# Fitting a minibinder to the sheet of ribosomal protein bS6

How do you cover a surface that is both greasy and charged? On small ribosomal subunit protein bS6 from Orientia tsutsugamushi, hydrophobic side chains share a beta sheet with arginines, lysine and glutamate. A binder has to displace water from the oily parts without leaving buried charges unpartnered.

The target sequence: MRLYELVLIVRPELSSTEIDKLTDELTSIISNYEGKLVKHEYWGMRSLAYKINRNQRAHYIMLAISANNNILQKLKNKIKNNLEIIRSRFIKVKEISQTTSPILKNQSLEQTAIDVTS

The starting minibinder, 69 residues long: NFFELLKKHPDVAKKLQYENPFMYYIVIKLMERGEDDDDDDDDEIDKEIKEDLKEARKYFEKLLKKLNQ

Here is the predicted structure of the unmutated complex.
């Protein structure tokens, strides 16, 4: 068993109930194969950050998990078959923090308008 | 080294965080993790993360160039 943070970017059309259902499906895979959900964070509705300024928005979700390679493969298959998940990344970590990420709190601050021009 | 460049330019790092929080999060978690010497690593996961890190460095250097003109 190793520690991972699974970051999910999910279509904006999903309701909070549908997001919860998606999270429960992934959590069920983890628990059924003797893994552990260590922490679950909802990072809110955020813009997809592309240099070419796509205005698309998405739900950002983080699942901190204890998993082996078998669990990871099952999660990857579930994610691959889910058309509502735009992007996912597994990040191997040494430890899982119990505090809220400061990065996410700072994003809600008012932005100084900065033109992206060459 | 990209992690040292990030630490050296916190104003540019803050812009990266605002403009691309997903990319920024990946970079910060890799910086916190440090070395990765586990033999059982999933190569596909590592490849995706390495590509994301390369893109993050290119974007950061672009932001740095704009501010240091």

All structures and binding outcomes here are computer predictions, not measurements. Swaps always refer to the binder, and each design is compared with the current lead, initially the starting sequence.

## The central sheet

What verdict would you give p.Ala13Arg, p.Phe22Met and p.Asp36Glu together?

Result: Favourable; predicted binding rises slightly, and this becomes the lead. In binder helix 3, Met22 keeps phenylalanine's contacts with target Val7, Ile9, Arg87 and Arg89, while target Tyr60 now meets binder Pro21 instead. A flexible chain may fit this patch better than a ring. The other swaps make no lasting contact, though their contribution cannot be excluded.

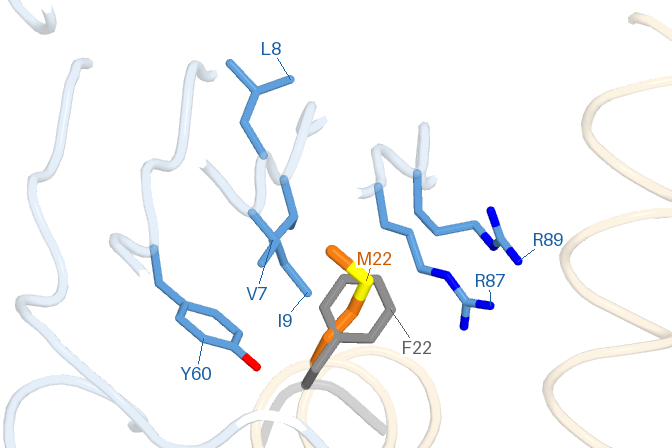
The p.Phe22Met swap near target Val7, Ile9 and Arg89, with the old side chain gray, the new one orange and target residues blue. In every panel, a dashed line is a polar contact in that particular model; the text follows the consensus of the predictions, so the two can differ.

How would binding shift with p.Tyr25Gln and p.Lys58Arg?

Result: It is predicted to strengthen slightly, so both are kept. Also in helix 3, binder Gln25 preserves tyrosine's hydrogen bond to target Glu5 and its contacts with Trp43 and Ile91, but leaves Val7. Glutamine may do the polar job with less bulk. Binder position 58 stays off the interface.

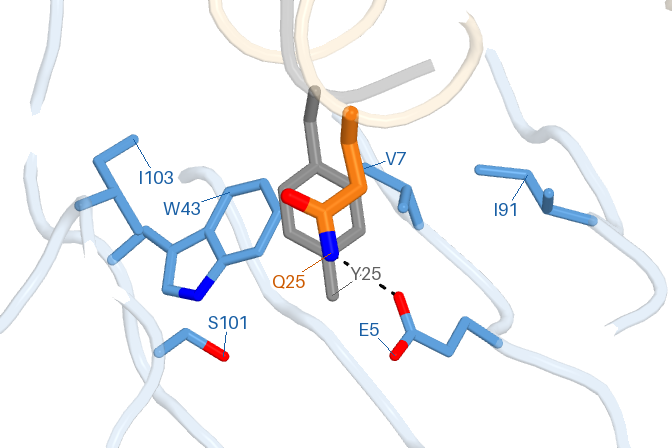
The p.Tyr25Gln swap beside target Glu5, Val7, Trp43 and Ile91.

## The rim around binder helix 2

Do p.Lys15Ala, p.Gln17Met and p.Asn20Gln improve complementarity?

Result: No, modelled binding is about the same, and the lead stands. Binder Met17 rests against target Pro102, Ile103 and Asn106, and binder Gln20 against target Ala49, all previously faint contacts. Binder Ala15 newly grazes the target's tail. The extra contact brings no evident benefit.

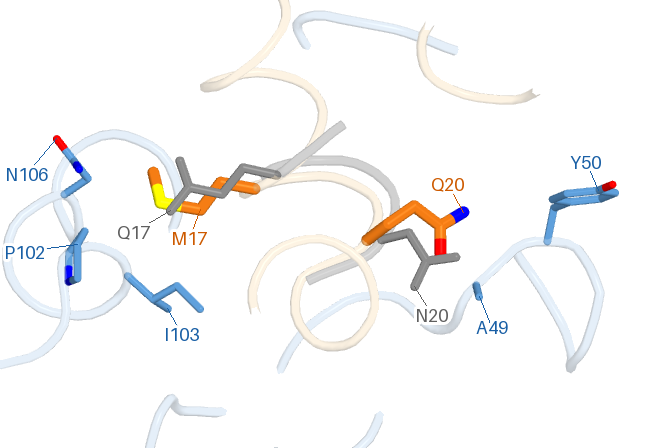
The p.Gln17Met and p.Asn20Gln swaps with target Ala49, Pro102, Ile103 and Asn106.

True or false: a design with p.Gln17Met, p.Glu19Gln and p.Asp46Tyr would outperform the current lead.

Result: True, by a slight predicted margin, and all three carry forward. Binder Met17 settles onto target Pro102 and Ile103, hydrophobic partners that plausibly suit it better than glutamine. Binder Gln19 only brushes target Ala49, and binder Tyr46 has no steady partner.

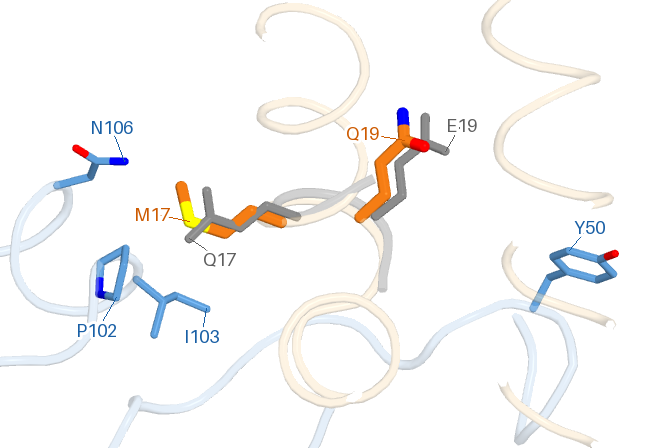
The p.Gln17Met and p.Glu19Gln swaps with target Tyr50, Pro102 and Ile103.

## The binder's loops and the sheet's edge

What is your verdict on p.Asn20Asp with p.Asp41Glu?

Result: Unfavourable; computed binding goes down, and neither is kept. Binder Asp20 still meets target Ala49, placing a charge against a nonpolar residue, which may be costly. Binder position 41 trades a salt bridge to target Arg2 and a hydrogen bond to Asn69 for contact with Lys92. The binder also moves, separating its Met17 from target Pro102 and Ile103.

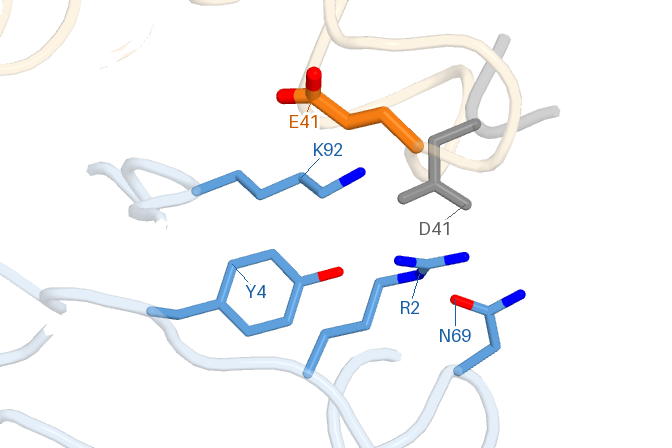
The p.Asp41Glu swap among target Arg2, Asn69 and Lys92.

What would happen to binding with p.Arg33Tyr and p.Asp39Glu?

Result: It is expected to stay level, so the lead is unchanged. Binder Arg33 hydrogen-bonds with target Lys92 and Lys94, whereas tyrosine lies along Val93, Lys94 and Glu95 and bonds to the Glu95 backbone. Binder position 39 loses its salt bridges to target Arg2 and Lys92, but binder Asp38 picks up Arg2. Gains and losses may cancel.

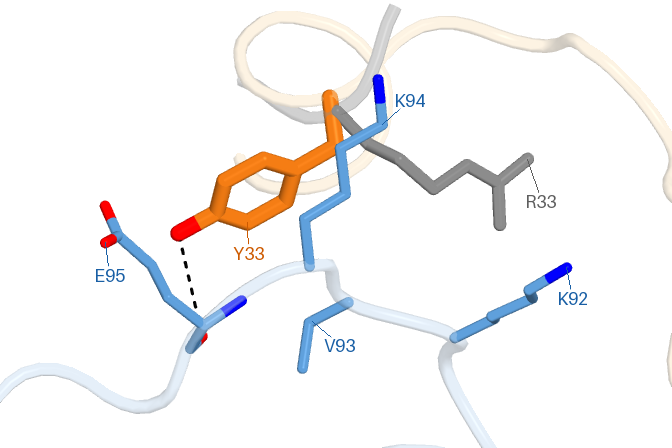
The p.Arg33Tyr swap alongside target Lys92 through Glu95.

## Helix 3 against the strands

Do p.Gln19Phe, p.Met22Trp and p.Gln25Tyr make a better fit?

Result: No, predicted binding is far worse, and the design is dropped. Binder Phe19 gains a backbone hydrogen bond with target Ala49, while binder Trp22 and Tyr25 add target Tyr60 and Val7, respectively. Yet the binder repositions, its Met17 loses its hydrophobic partners, and its Pro21 leaves target Trp43. Together, the rings may be too bulky.

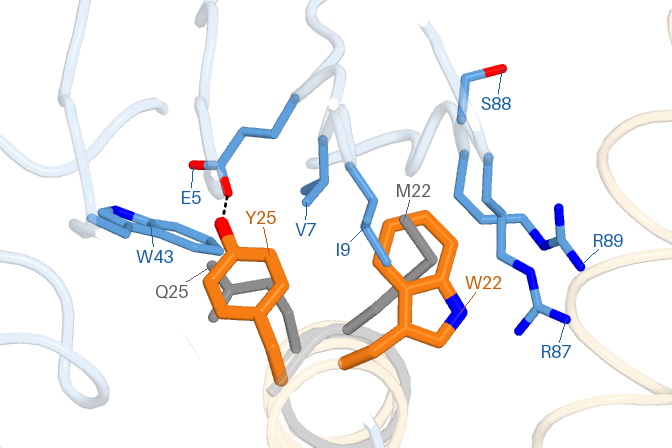
The p.Met22Trp and p.Gln25Tyr swaps over target Glu5, Val7, Ile9 and Trp43.

True or false: p.Gln25Met with p.Glu48Gln would beat the current lead.

Result: False; it is predicted to underperform and is set aside. Binder Met25 still touches target Trp43 but loses Ile91 and the Glu5 hydrogen bond, and the binder shifts. In helix 4, binder Gln48 stays against target Arg89 but lacks a complementary charge. Either change could matter.

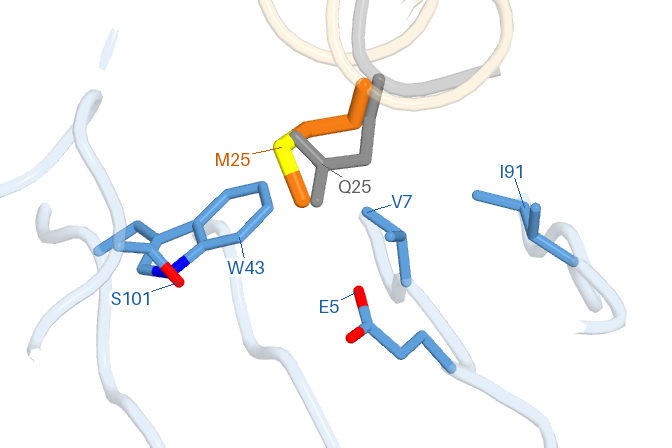
The p.Gln25Met swap near target Glu5, Trp43 and Ile91.

## The acidic loop and helix 4

How would you judge p.Lys14Glu, p.Asp41Glu and p.Leu67Ala?

Result: Favourable; modelled binding goes up, and all three join the lead. Binder Glu41 again leaves target Arg2 and Asn69 for Lys92, and now binder Asp40 forms a salt bridge with Arg2. Binder position 14 still just skims target Asn106, and position 67 stays out of contact. The contacts do not clearly explain the gain, but Glu41 is evidently tolerated here, casting suspicion on Asp20 in the earlier pairing.

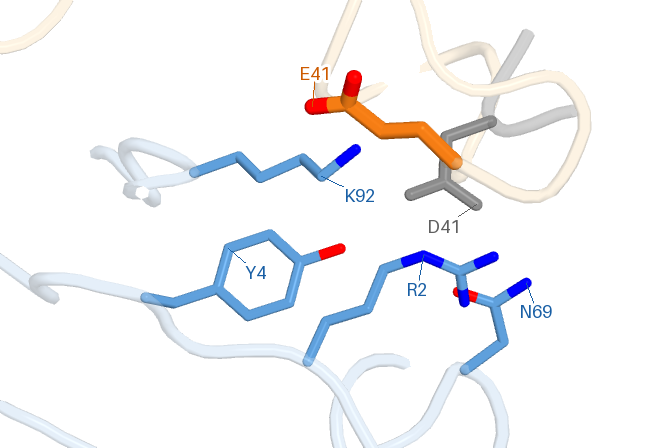
The p.Asp41Glu swap with target Arg2, Tyr4, Asn69 and Lys92.

How would binding respond to p.Asp38Arg and p.Ile45Asn?

Result: It is predicted to weaken, so both are discarded. Reversing the charge at binder position 38 removes salt bridges to target Arg2 and Lys92. Binder Asn45 hydrogen-bonds to the backbone of target Phe90 but gives up isoleucine's packing against Lys76 and Phe90, probably a poor trade.

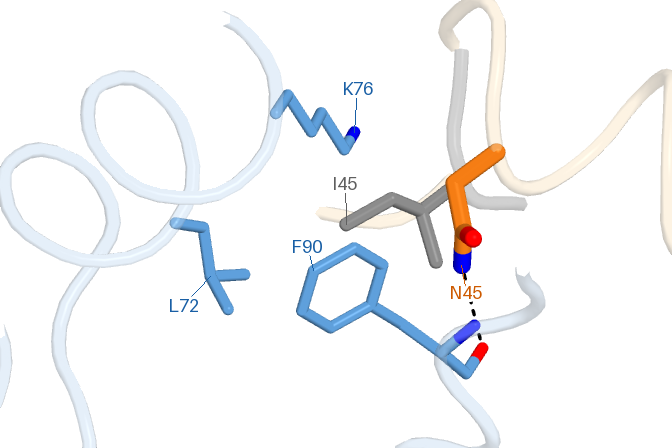
The p.Ile45Asn swap beside target Leu72, Lys76 and Phe90.

## Where the rim meets the sheet

Do p.Gln19Tyr and p.Glu55Tyr improve complementarity?

Result: No, computed binding worsens, and the lead holds. Binder Tyr19 leans on target Ala49, which glutamine only grazed, and binder Tyr55 just reaches target Tyr50. Meanwhile, binder Tyr18 and Pro21 lose target Asn106 and Trp43, respectively, which may outweigh those gains.

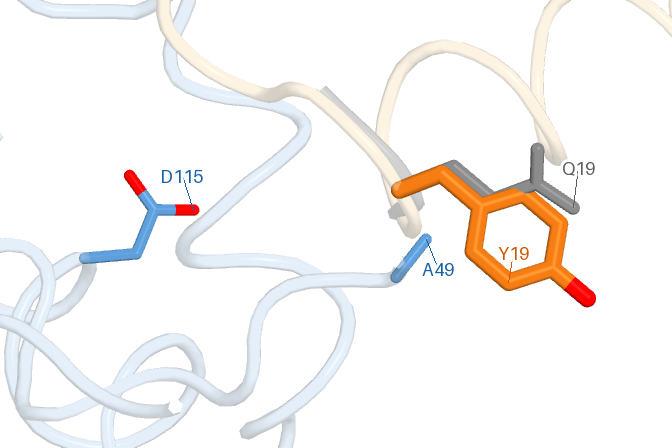
The p.Gln19Tyr swap with target Ala49 and Asp115.

True or false: p.Met17Phe, p.Gln19Lys and p.Met22Phe together would outdo the current lead.

Result: False; predicted binding falls far short, and none is kept. Binder Phe17 keeps target Ile103 but exchanges Pro102 for Asn106 and Glu110, while binder Lys19 hardly engages target Ala49. Binder Phe22 gains target Tyr60 and loses Ser88, and binder Pro21 again leaves target Trp43. Rigid rings may seat less well than the methionines.

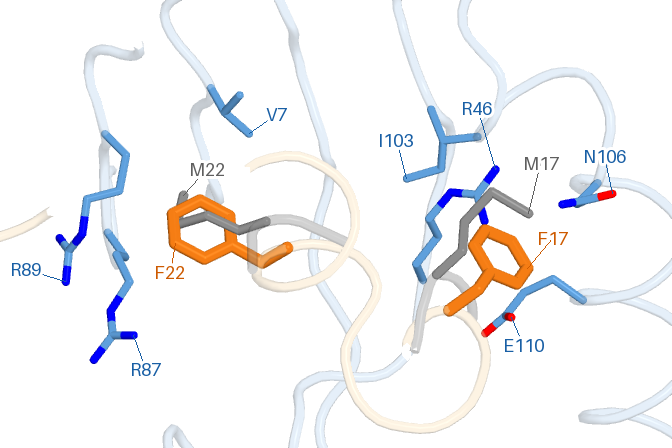
The p.Met22Phe and p.Met17Phe swaps with target Val7, Arg87, Arg89, Ile103 and Glu110.

What verdict do p.Tyr18Phe and p.Gln25Met earn?

Result: Unfavourable; predicted binding drops, leaving the lead in place. Binder Phe18 touches more of the target's tail but loses tyrosine's hydrogen bonds to Asn106. Binder Met25 keeps its contacts with target Val7, Trp43 and Ile91 but loses the bond to Glu5. Nonpolar contact seems not to compensate.

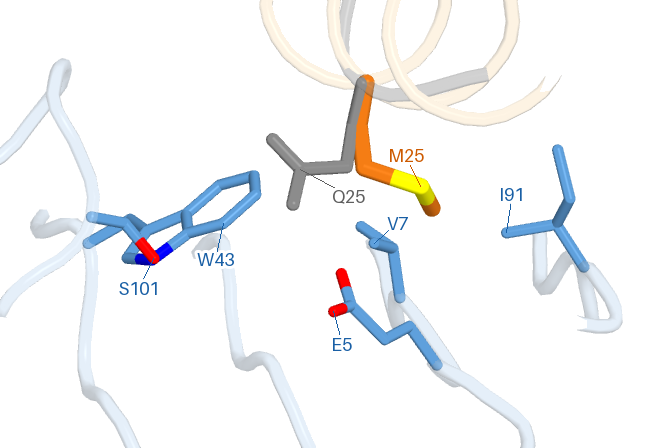
The p.Gln25Met swap among target Glu5, Val7, Trp43 and Ile91.

How would binding shift with p.Asn20Gln and p.Met23Leu?

Result: It is expected to strengthen slightly, and both are kept. Binder Gln20 sits against target Ala49 as asparagine did, and binder position 23 has no stable contact either way. Binder Ile49 newly meets target Ile91, but the swaps' own contacts do not explain the gain.

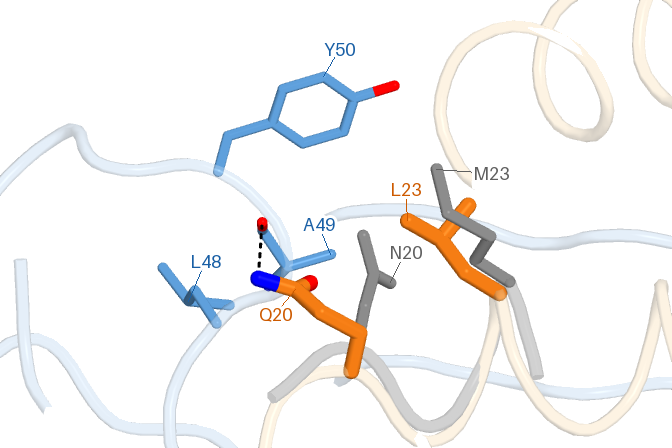
The p.Asn20Gln and p.Met23Leu swaps near target Leu48, Ala49 and Tyr50.

## What bS6 wants from a binder

That last design is the best overall, with a confidently modelled interface and far better predicted binding than the start.

Its sequence: NFFELLKKHPDVREKLMYQQPMLYQIVIKLMERGEEDDDDEDDEIYKEIKEDLKEARRYFEKLLKKANQ

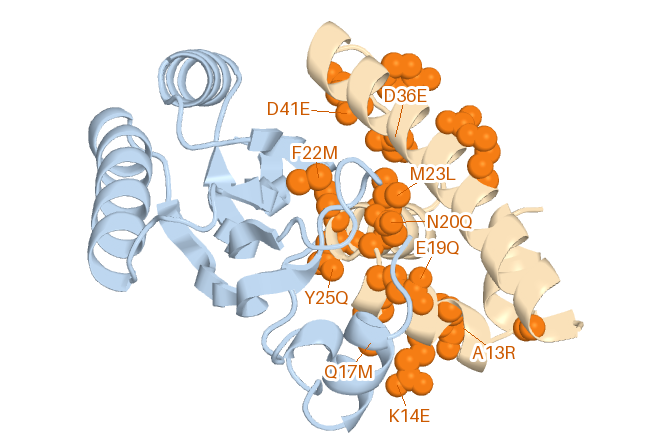
The final complex, with the target pale blue, the binder pale orange and side chains that differ from the start as orange spheres.

At the centre, the predictions favour a flexible hydrophobic binder Met22 over target Val7 and Ile9, and a slim hydrogen-bonding Gln25 that joins binder Lys29 in engaging target Glu5. Around them, binder Met17, Pro21 and Ile45 supply nonpolar cover for target Ile103, Trp43 and Phe90, respectively, while binder Tyr18 meets target Asn106.

At the edges, they favour acids facing bases: binder Asp40 with target Arg2, binder Asp42 and Glu44 with target Lys76, and binder Glu48 and Asp52 with target Arg89.

They disfavour aromatics at binder positions 19 and 22, methionine at 25 and, more tentatively, phenylalanine at 17 or 18, aspartate at 20, arginine at 38 and asparagine at 45. Because every design combines swaps, these preferences are inferences, firmest where the same pattern recurs.